Substitutions in a nanobody designed against a bacterial DUF5615 domain-containing protein

The starting design was a 124-residue nanobody (VHH), modelled with its three CDR loops against the C-terminal region of a bacterial DUF5615 domain-containing protein. Every structure and binding outcome described here came from computation, not from experiment.

Target sequence: MSLQFLIDENLSNQYCIQLLRRSPQLVVHAIGQEGVPGYGAPDPEILRWCEDNDFVLVTEDRRSMPGHLEAHLAAGGHVPGILTLRPWASMGEVIEELLLLADVAVPDDLRDQLVFIPV

Starting design: QWQLVESGGGLVQAGGSLRLSCTASGRISVFYAMGWYRQTAGNEREWVAYITFVGRTDYADSVKGRFTISRDNAKNTVYLQMNSLKPEDTAVYYCAAEQPAIYGPSSLGNVVSWGQGTPVTVSS

The two are predicted to dock like this:
């Protein structure tokens, strides 16, 4: 069971392109694509969507996302996980990390957690 | 919920070597770091080394070049190879599992599981 990734709207469109180039069978979507939350969707809506569709959110929002996660959990919700980029991380490093996690991680590794990557 | 079991401690002469092992009772999340701490009488536990699932390592300055941490993920086991042992390395050594912070930007240092400890004595 590979992790599925939703790429936040503030990240480069190259994340999806490069991930799919390297791993064509990977399930990855970006905010704004058909069938996923649209541009400008509030974080609580994004977290509900991720829960309902079993997606791990990939974001650079280090400041407000922890509070949104806490509120979501307190309301009885769950998430498959949230991966937050470290400030110094390059796109290449993040892509390598996401590919590795898709290969070796299982859903329980990230359930209801926010984790900074690269690890 | 897994438990950590250390082995390999004992009495050794200065300059000698020991290999500590720590086996978890089940699969450990890829986001946990595994590490070693040590404690001498009257002091708080001191971090010694850690290793991530992907093999990134770091060491306390006092042990760099003498100690090597490694892991075998198939066996849920972490090893600490201790070479060139000194009397000041005498301590109870604890295996630890550390998880990232669920709600914060920094996650290292939150130990969620400790082993029972294995004593190491380095004699002159």
């Amino acid at each position: 069971m590979s992790l599925q990734f939703l790429i936040d709207e503030n990240l480069s469109n190259q994340y999806c392109i490069q991930l799919l180039r390297r791993s064509p069978q990977l399930v990855v979507h970006a905010i704004g694509q058909e069938g996923v939350p649209g541009y400008g969707a509030p974080d609580p809506e994004i977290l509900r969507w991720c829960e309902d569709n079993d997606f791990v959110l990939v974001t650079e929002d280090r400041r407000s996302m922890p509070g949104h996660l806490e509120a979501h959990l307190a309301a009885g919700g769950h998430v498959p996980g949230i991966l937050t980029l470290r400030p110094w991380a390059s796109m290449g490093e993040v892509i390598e990390e996401l590919l590795l996690l898709a290969d070796v991680a299982v859903p329980d590794d990230l359930r209801d957690q926010l984790v900074f990557i690269p690890v | 919920q897994w438990q950590l079991v250390e082995s390999g401690g004992g009495l050794v002469q200065a300059g000698g070597s020991l290999r500590l092992s720590c086996t978890a009772s089940g699969r450990i999340s890829v986001f946990y770091a595994m590490g070693w701490y040590r404690q001498t009488a009257g002091n708080e536990r001191e971090w010694v080394a850690y290793i991530t699932f992907v093999g990134r390592t770091d060491y306390a300055d006092s042990v760099k070049g003498r100690f090597t941490i490694s892991r075998d993920n198939a066996k849920n086991t972490v090893y600490l190879q201790m070479n060139s042992l000194k009397p000041e390395d005498t301590a109870v050594y604890y295996c630890a599992a550390e998880q990232p912070a669920i709600y914060g930007p920094s996650s290292l240092g939150n130990v969620v599981s400790w082993g029972q400890g294995t004593p190491v004595t380095v004699s002159s």

Residues are numbered sequentially along each chain, not by an antibody scheme. In CDR1, binder R27 and S29 engaged target D109, and binder V30 lay against target V104, A105 and D109. Binder F31 sat among the mostly nonpolar target residues L83, L101, D109, L110, V115 and V119. In CDR2, F53 and V54 touched target V104 and L100, respectively, while binder R56 formed a salt bridge with target E97 and a hydrogen bond to the backbone of target V119. In CDR3, P100 rested on target V115. Each mutant was made from, and compared with, the incumbent, meaning the best design up to that point. All substitutions were in the binder.

(1) R27S replaced a CDR1 arginine that formed a salt bridge with target D109, hydrogen-bonded to the backbone of target V104 and lay against target V106. The mutant ranked far lower than the starting design. It could not be placed reliably on the target, so its contacts were unknown. Serine, short and uncharged, presumably could not reproduce the arginine's polar links.

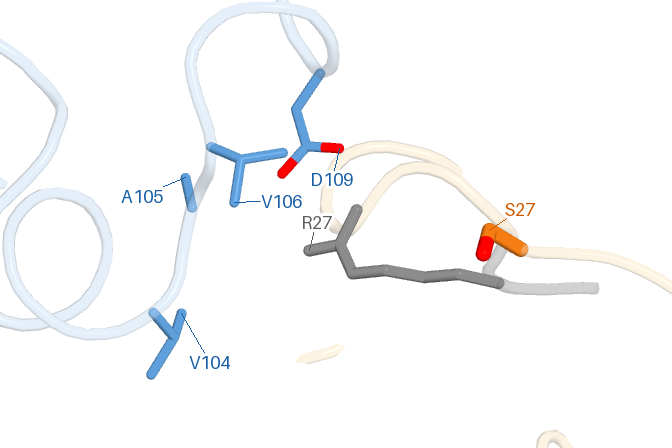
R27S is shown near target V104, V106 and D109, with the old side chain gray, the new one orange and target residues blue. Only one of the repeated predictions is pictured each time, with dashes for its possible hydrogen bonds; the description keeps to bonds found in a majority of the models.

(2) R27L exchanged the same arginine, with its links to target V104, V106 and D109, for leucine. Computed binding went down sharply, and again no dependable pose emerged. Since neither a small polar residue nor a larger nonpolar one could stand in, the position probably depended on arginine's reach, charge and hydrogen-bond donors.

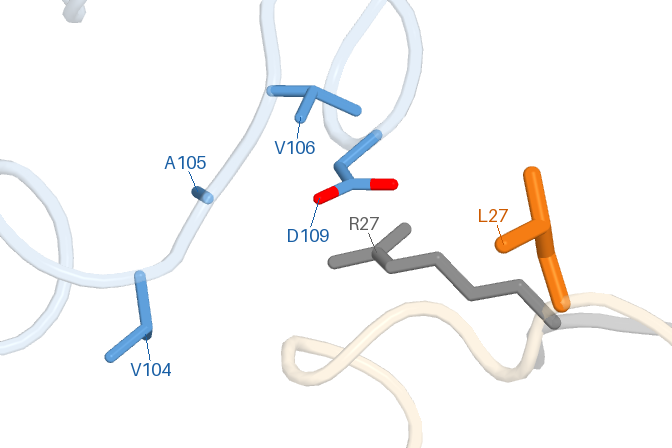
R27L is shown with target V104, A105, V106 and D109.

(3) P105G and V111Y altered CDR3, where the proline had grazed target F116 and the valine had made no lasting contact. The pair was predicted to be neutral and was not kept. Binder G105 only brushed target E70, and the tyrosine found no steady partner, suggesting that both positions were peripheral.

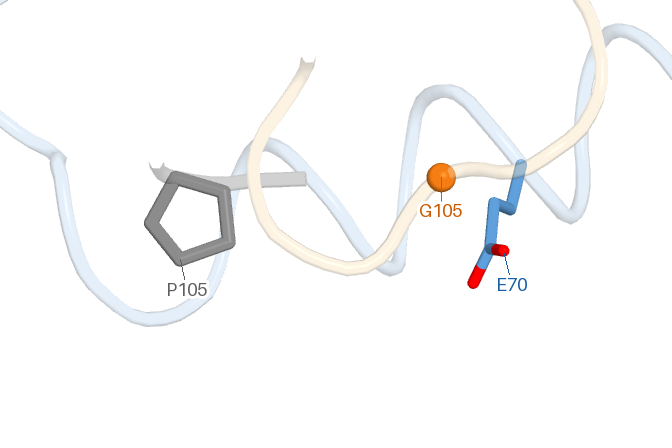
P105G is shown with target E70, the old binder being overlaid on the new pose.

(4) V30P put proline in place of the CDR1 valine that touched target V104, A105 and D109. This mutant outperformed the starting design in silico and became the incumbent. The pose shifted, with the proline settling against target L101, V104 and A105. Binder F31 gained contact with target A105, and binder P100 with target V119. Meanwhile, binder R27 left target V106, and binder S29 lost its hydrogen bond to the backbone of target D109. The ring may have suited this nonpolar helical surface while also restraining the loop.

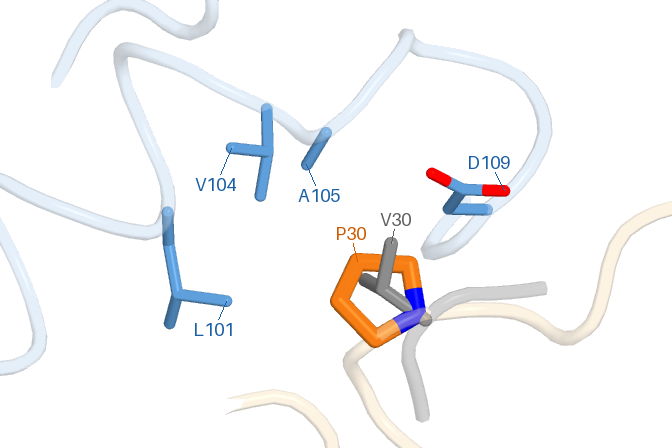
V30P is shown with target L101, V104, A105 and D109.

(5) I102Y changed a CDR3 isoleucine that contacted target P87 and F116 and made a backbone hydrogen bond to target R86. The ranking was essentially unchanged, and isoleucine stayed. Tyrosine preserved those interactions and also touched target R62. The site appeared to have room for an aromatic ring without rewarding it.

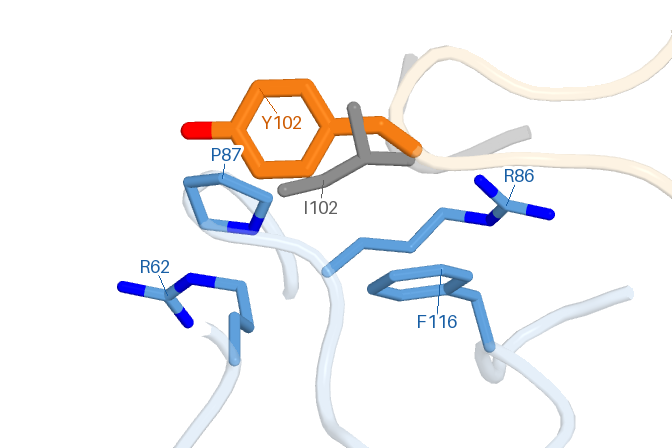
I102Y is shown with target R62, R86, P87 and F116.

(6) T52E and Q99Y replaced a CDR2 threonine lying against target V119 and a CDR3 glutamine hydrogen-bonded to target Q113. Together they were predicted to be strongly deleterious. No trustworthy model of the complex resulted. A negative charge near the target's C-terminus, or a bulky ring in place of the glutamine amide, could have been responsible, but the two effects were not separable.

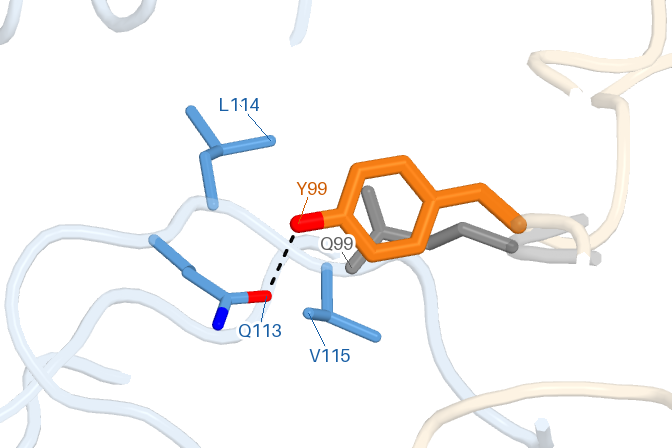
Q99Y is shown with target Q113, L114 and V115.

(7) T52D changed only the threonine that touched target V119. The mutant ranked lower than the incumbent. Aspartate made no persistent contact, and binder R56 lost its hydrogen bond to the backbone of target V119. Because that valine ended the modelled chain, its terminal carboxylate may have repelled an acidic side chain, an explanation also compatible with mutant 6.

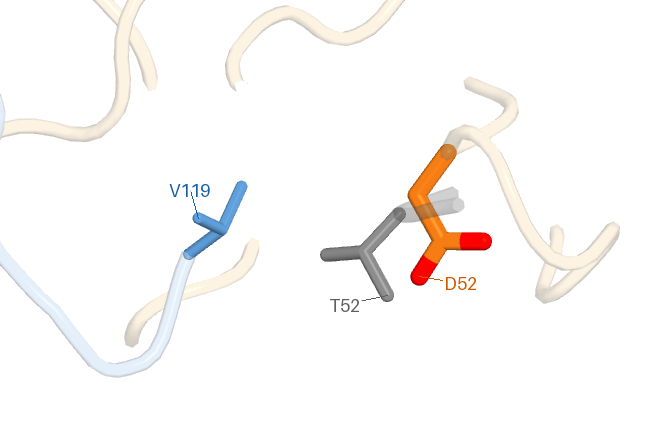
T52D is shown with target V119.

(8) S29R and Y32F were combined in CDR1, where the serine had rested on target D109 and the tyrosine had skimmed target Q113 and V119. The mutant underperformed by a wide margin in silico. Its placement on the target was too uncertain for contacts to explain the loss, and neither substitution could be singled out.

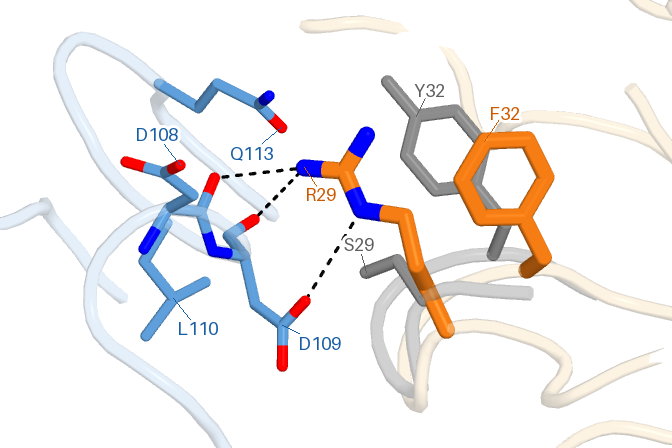
S29R and Y32F are shown with target D108, D109, L110 and Q113.

(9) P30V and G104S restored valine where proline had met target L101, V104 and A105, and replaced a CDR3 glycine in marginal contact with target R86. Computed binding went down, so the incumbent stood. In a shifted pose, the valine touched only target A105 and D109. Binder F31 lost target A105 and binder P100 lost target V119, although binder R27 regained target V106 and binder Y103 reached target P66 and E70. The reversal of gains seen in mutant 4 pointed to removal of the proline, but a contribution from G104S could not be excluded.

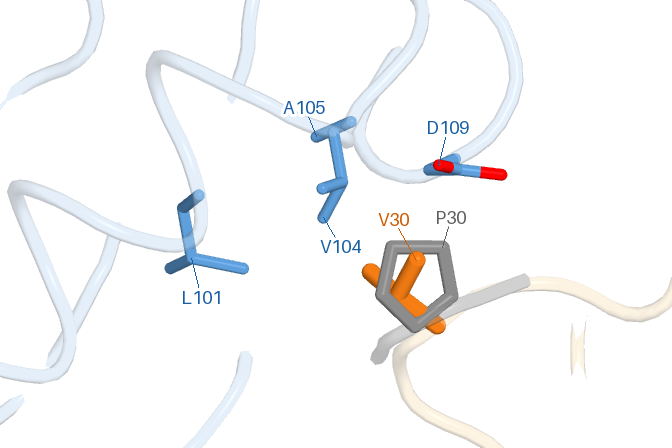
P30V is shown with target L101, V104, A105 and D109.

(10) F31L and A101G reduced two side chains. The CDR1 phenylalanine had contacted target L83, L101, A105, D109, L110 and V115, and the CDR3 alanine had made a backbone hydrogen bond to target R86. The mutant ranked level with the incumbent and was not adopted. Leucine retained much of the patch but missed target L83 and A105, while glycine kept the hydrogen bond. Binder F53 picked up target L100, and binder S29 lost target D109. Either both substitutions were tolerated or their effects cancelled.

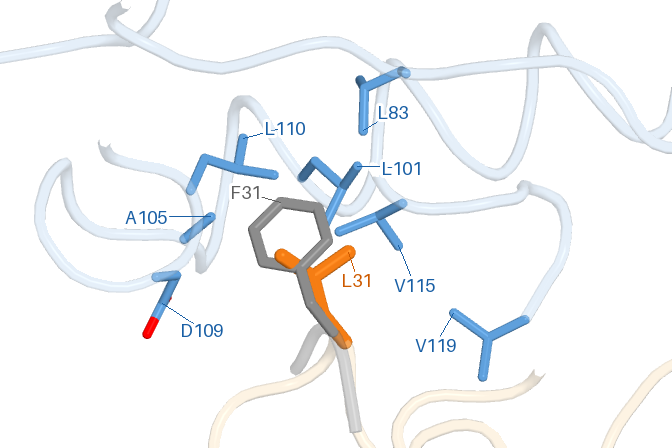
F31L is shown with target L83, L101, A105, D109, L110, V115 and V119.

(11) A101G alone removed the methyl group of the alanine whose backbone bonded to target R86. The substitution was predicted to be beneficial and joined V30P in the incumbent. The contacts were unchanged and so did not explain the gain, though glycine may have eased the loop's backbone geometry. By comparison, F31L had probably carried a cost that offset this benefit in mutant 10.

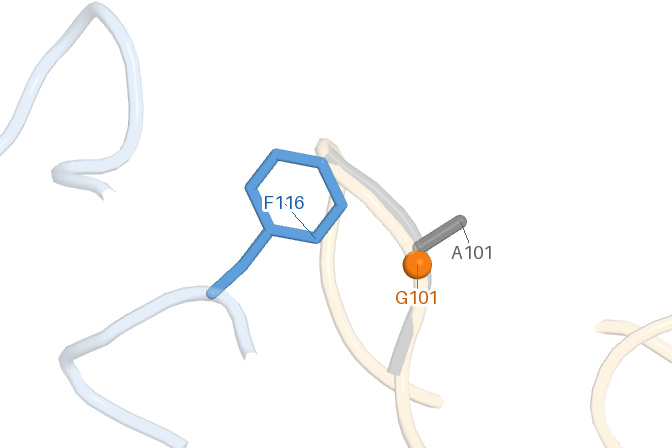
A101G is shown with target F116.

(12) V54S and L108P replaced a CDR2 valine resting on target L100 and a CDR3 leucine with no stable target contact. The mutant ranked higher, and both substitutions were carried forward. Serine only grazed target E97 and L100, the proline had no steady partner, and binder F53 gained contact with target L100. A smaller neighbour may have let that ring approach the helix, or proline may have favorably shaped CDR3. Neither substitution was tested alone.

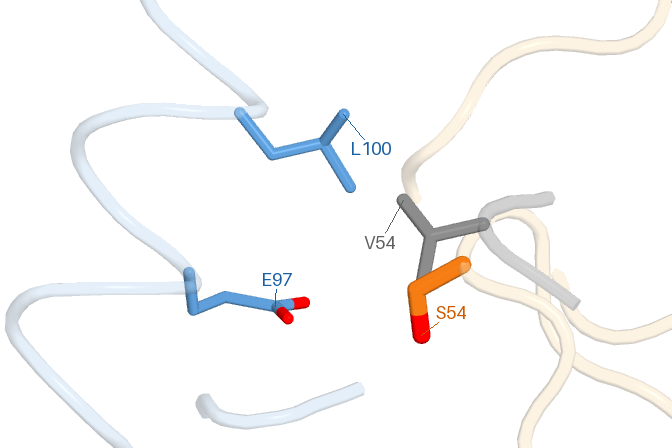
V54S is shown with target E97 and L100.

(13) S29R, now on its own, replaced the serine lying against target D109. It underperformed the incumbent in silico. Arginine formed a salt bridge with target D109, and binder T52 gained contact with target V119, but binder F31 lost target L83, L101 and A105. The new charge pair apparently did not compensate for poorer seating of the phenylalanine. S29R may therefore also have contributed to the larger drop in mutant 8.

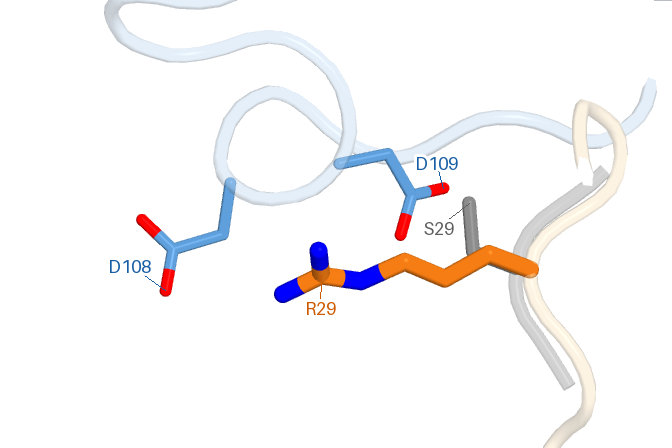
S29R is shown with target D108 and D109.

(14) F31H and G101R changed the phenylalanine set among target L83, L101, A105, D109, L110 and V115, and the glycine bonded through its backbone to target R86. Computed binding fell steeply. Histidine hydrogen-bonded to target Q113 but no longer reached target L83, L101 or A105, while arginine kept the backbone bond. Binder S29 gained a hydrogen bond to target D109, whereas binder P30, Q99 and I102 lost their links to target L101, Q113 and R62, respectively. A polar ring in a nonpolar patch and the loss of glycine were both plausible causes.

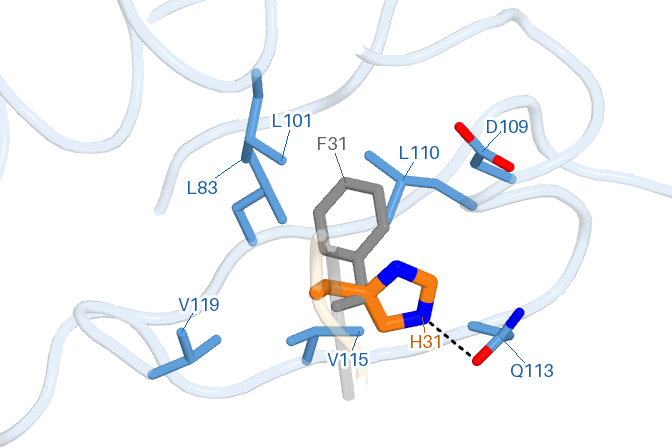
F31H is shown with target L83, L101, D109, L110, Q113, V115 and V119.

(15) I102L replaced the isoleucine that touched target R62, P87 and F116 and made a backbone hydrogen bond to target R86. The substitution was predicted to be neutral, leaving the incumbent in place. Leucine reproduced all of these interactions. As with tyrosine, the exact shape of the side chain seemed to matter little.

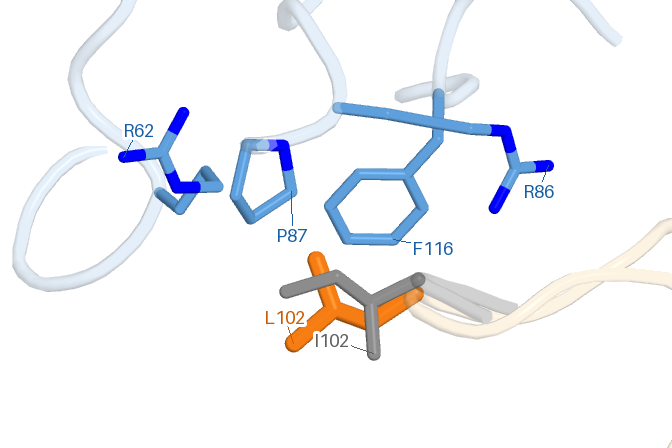
I102L is shown with target R62, R86, P87 and F116.

The best design overall was mutant 12, which carried V30P, V54S, A101G and L108P. It ranked far higher than the starting design, and its interface was predicted with confidence.

Final design: QWQLVESGGGLVQAGGSLRLSCTASGRISPFYAMGWYRQTAGNEREWVAYITFSGRTDYADSVKGRFTISRDNAKNTVYLQMNSLKPEDTAVYYCAAEQPGIYGPSSPGNVVSWGQGTPVTVSS

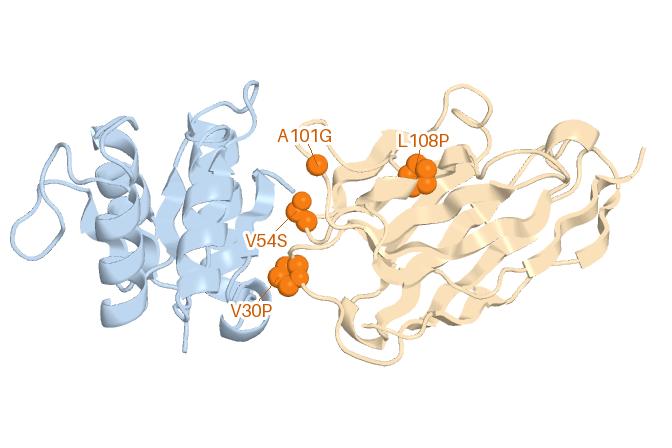
The final complex is shown with the target pale blue, the binder pale orange and the side chains that differ from the start as orange spheres.

For this target, the predictions favored a CDR1 that combined nonpolar packing with a charged anchor. Binder P30 and F31 covered the patch around target L101, A105 and L110, binder R27 bridged target D109 and the backbone of target V104, and a small serine occupied binder position 29. In CDR3, they favored glycine at 101 and accepted isoleucine, leucine or tyrosine at 102, with both backbones bonding to target R86. Further contacts joined binder F53 to target L100 and V104, binder R56 and P100 to target V119, binder Q99 to target Q113, and binder Y103 to target W88, although none of these binder residues was varied alone. The predictions argued against serine or leucine at binder position 27, arginine at 29, an acidic residue at 52 and, less directly, a smaller or more polar residue at 31. Mutants that gained polar bonds while giving up nonpolar contacts at position 31 ranked lower.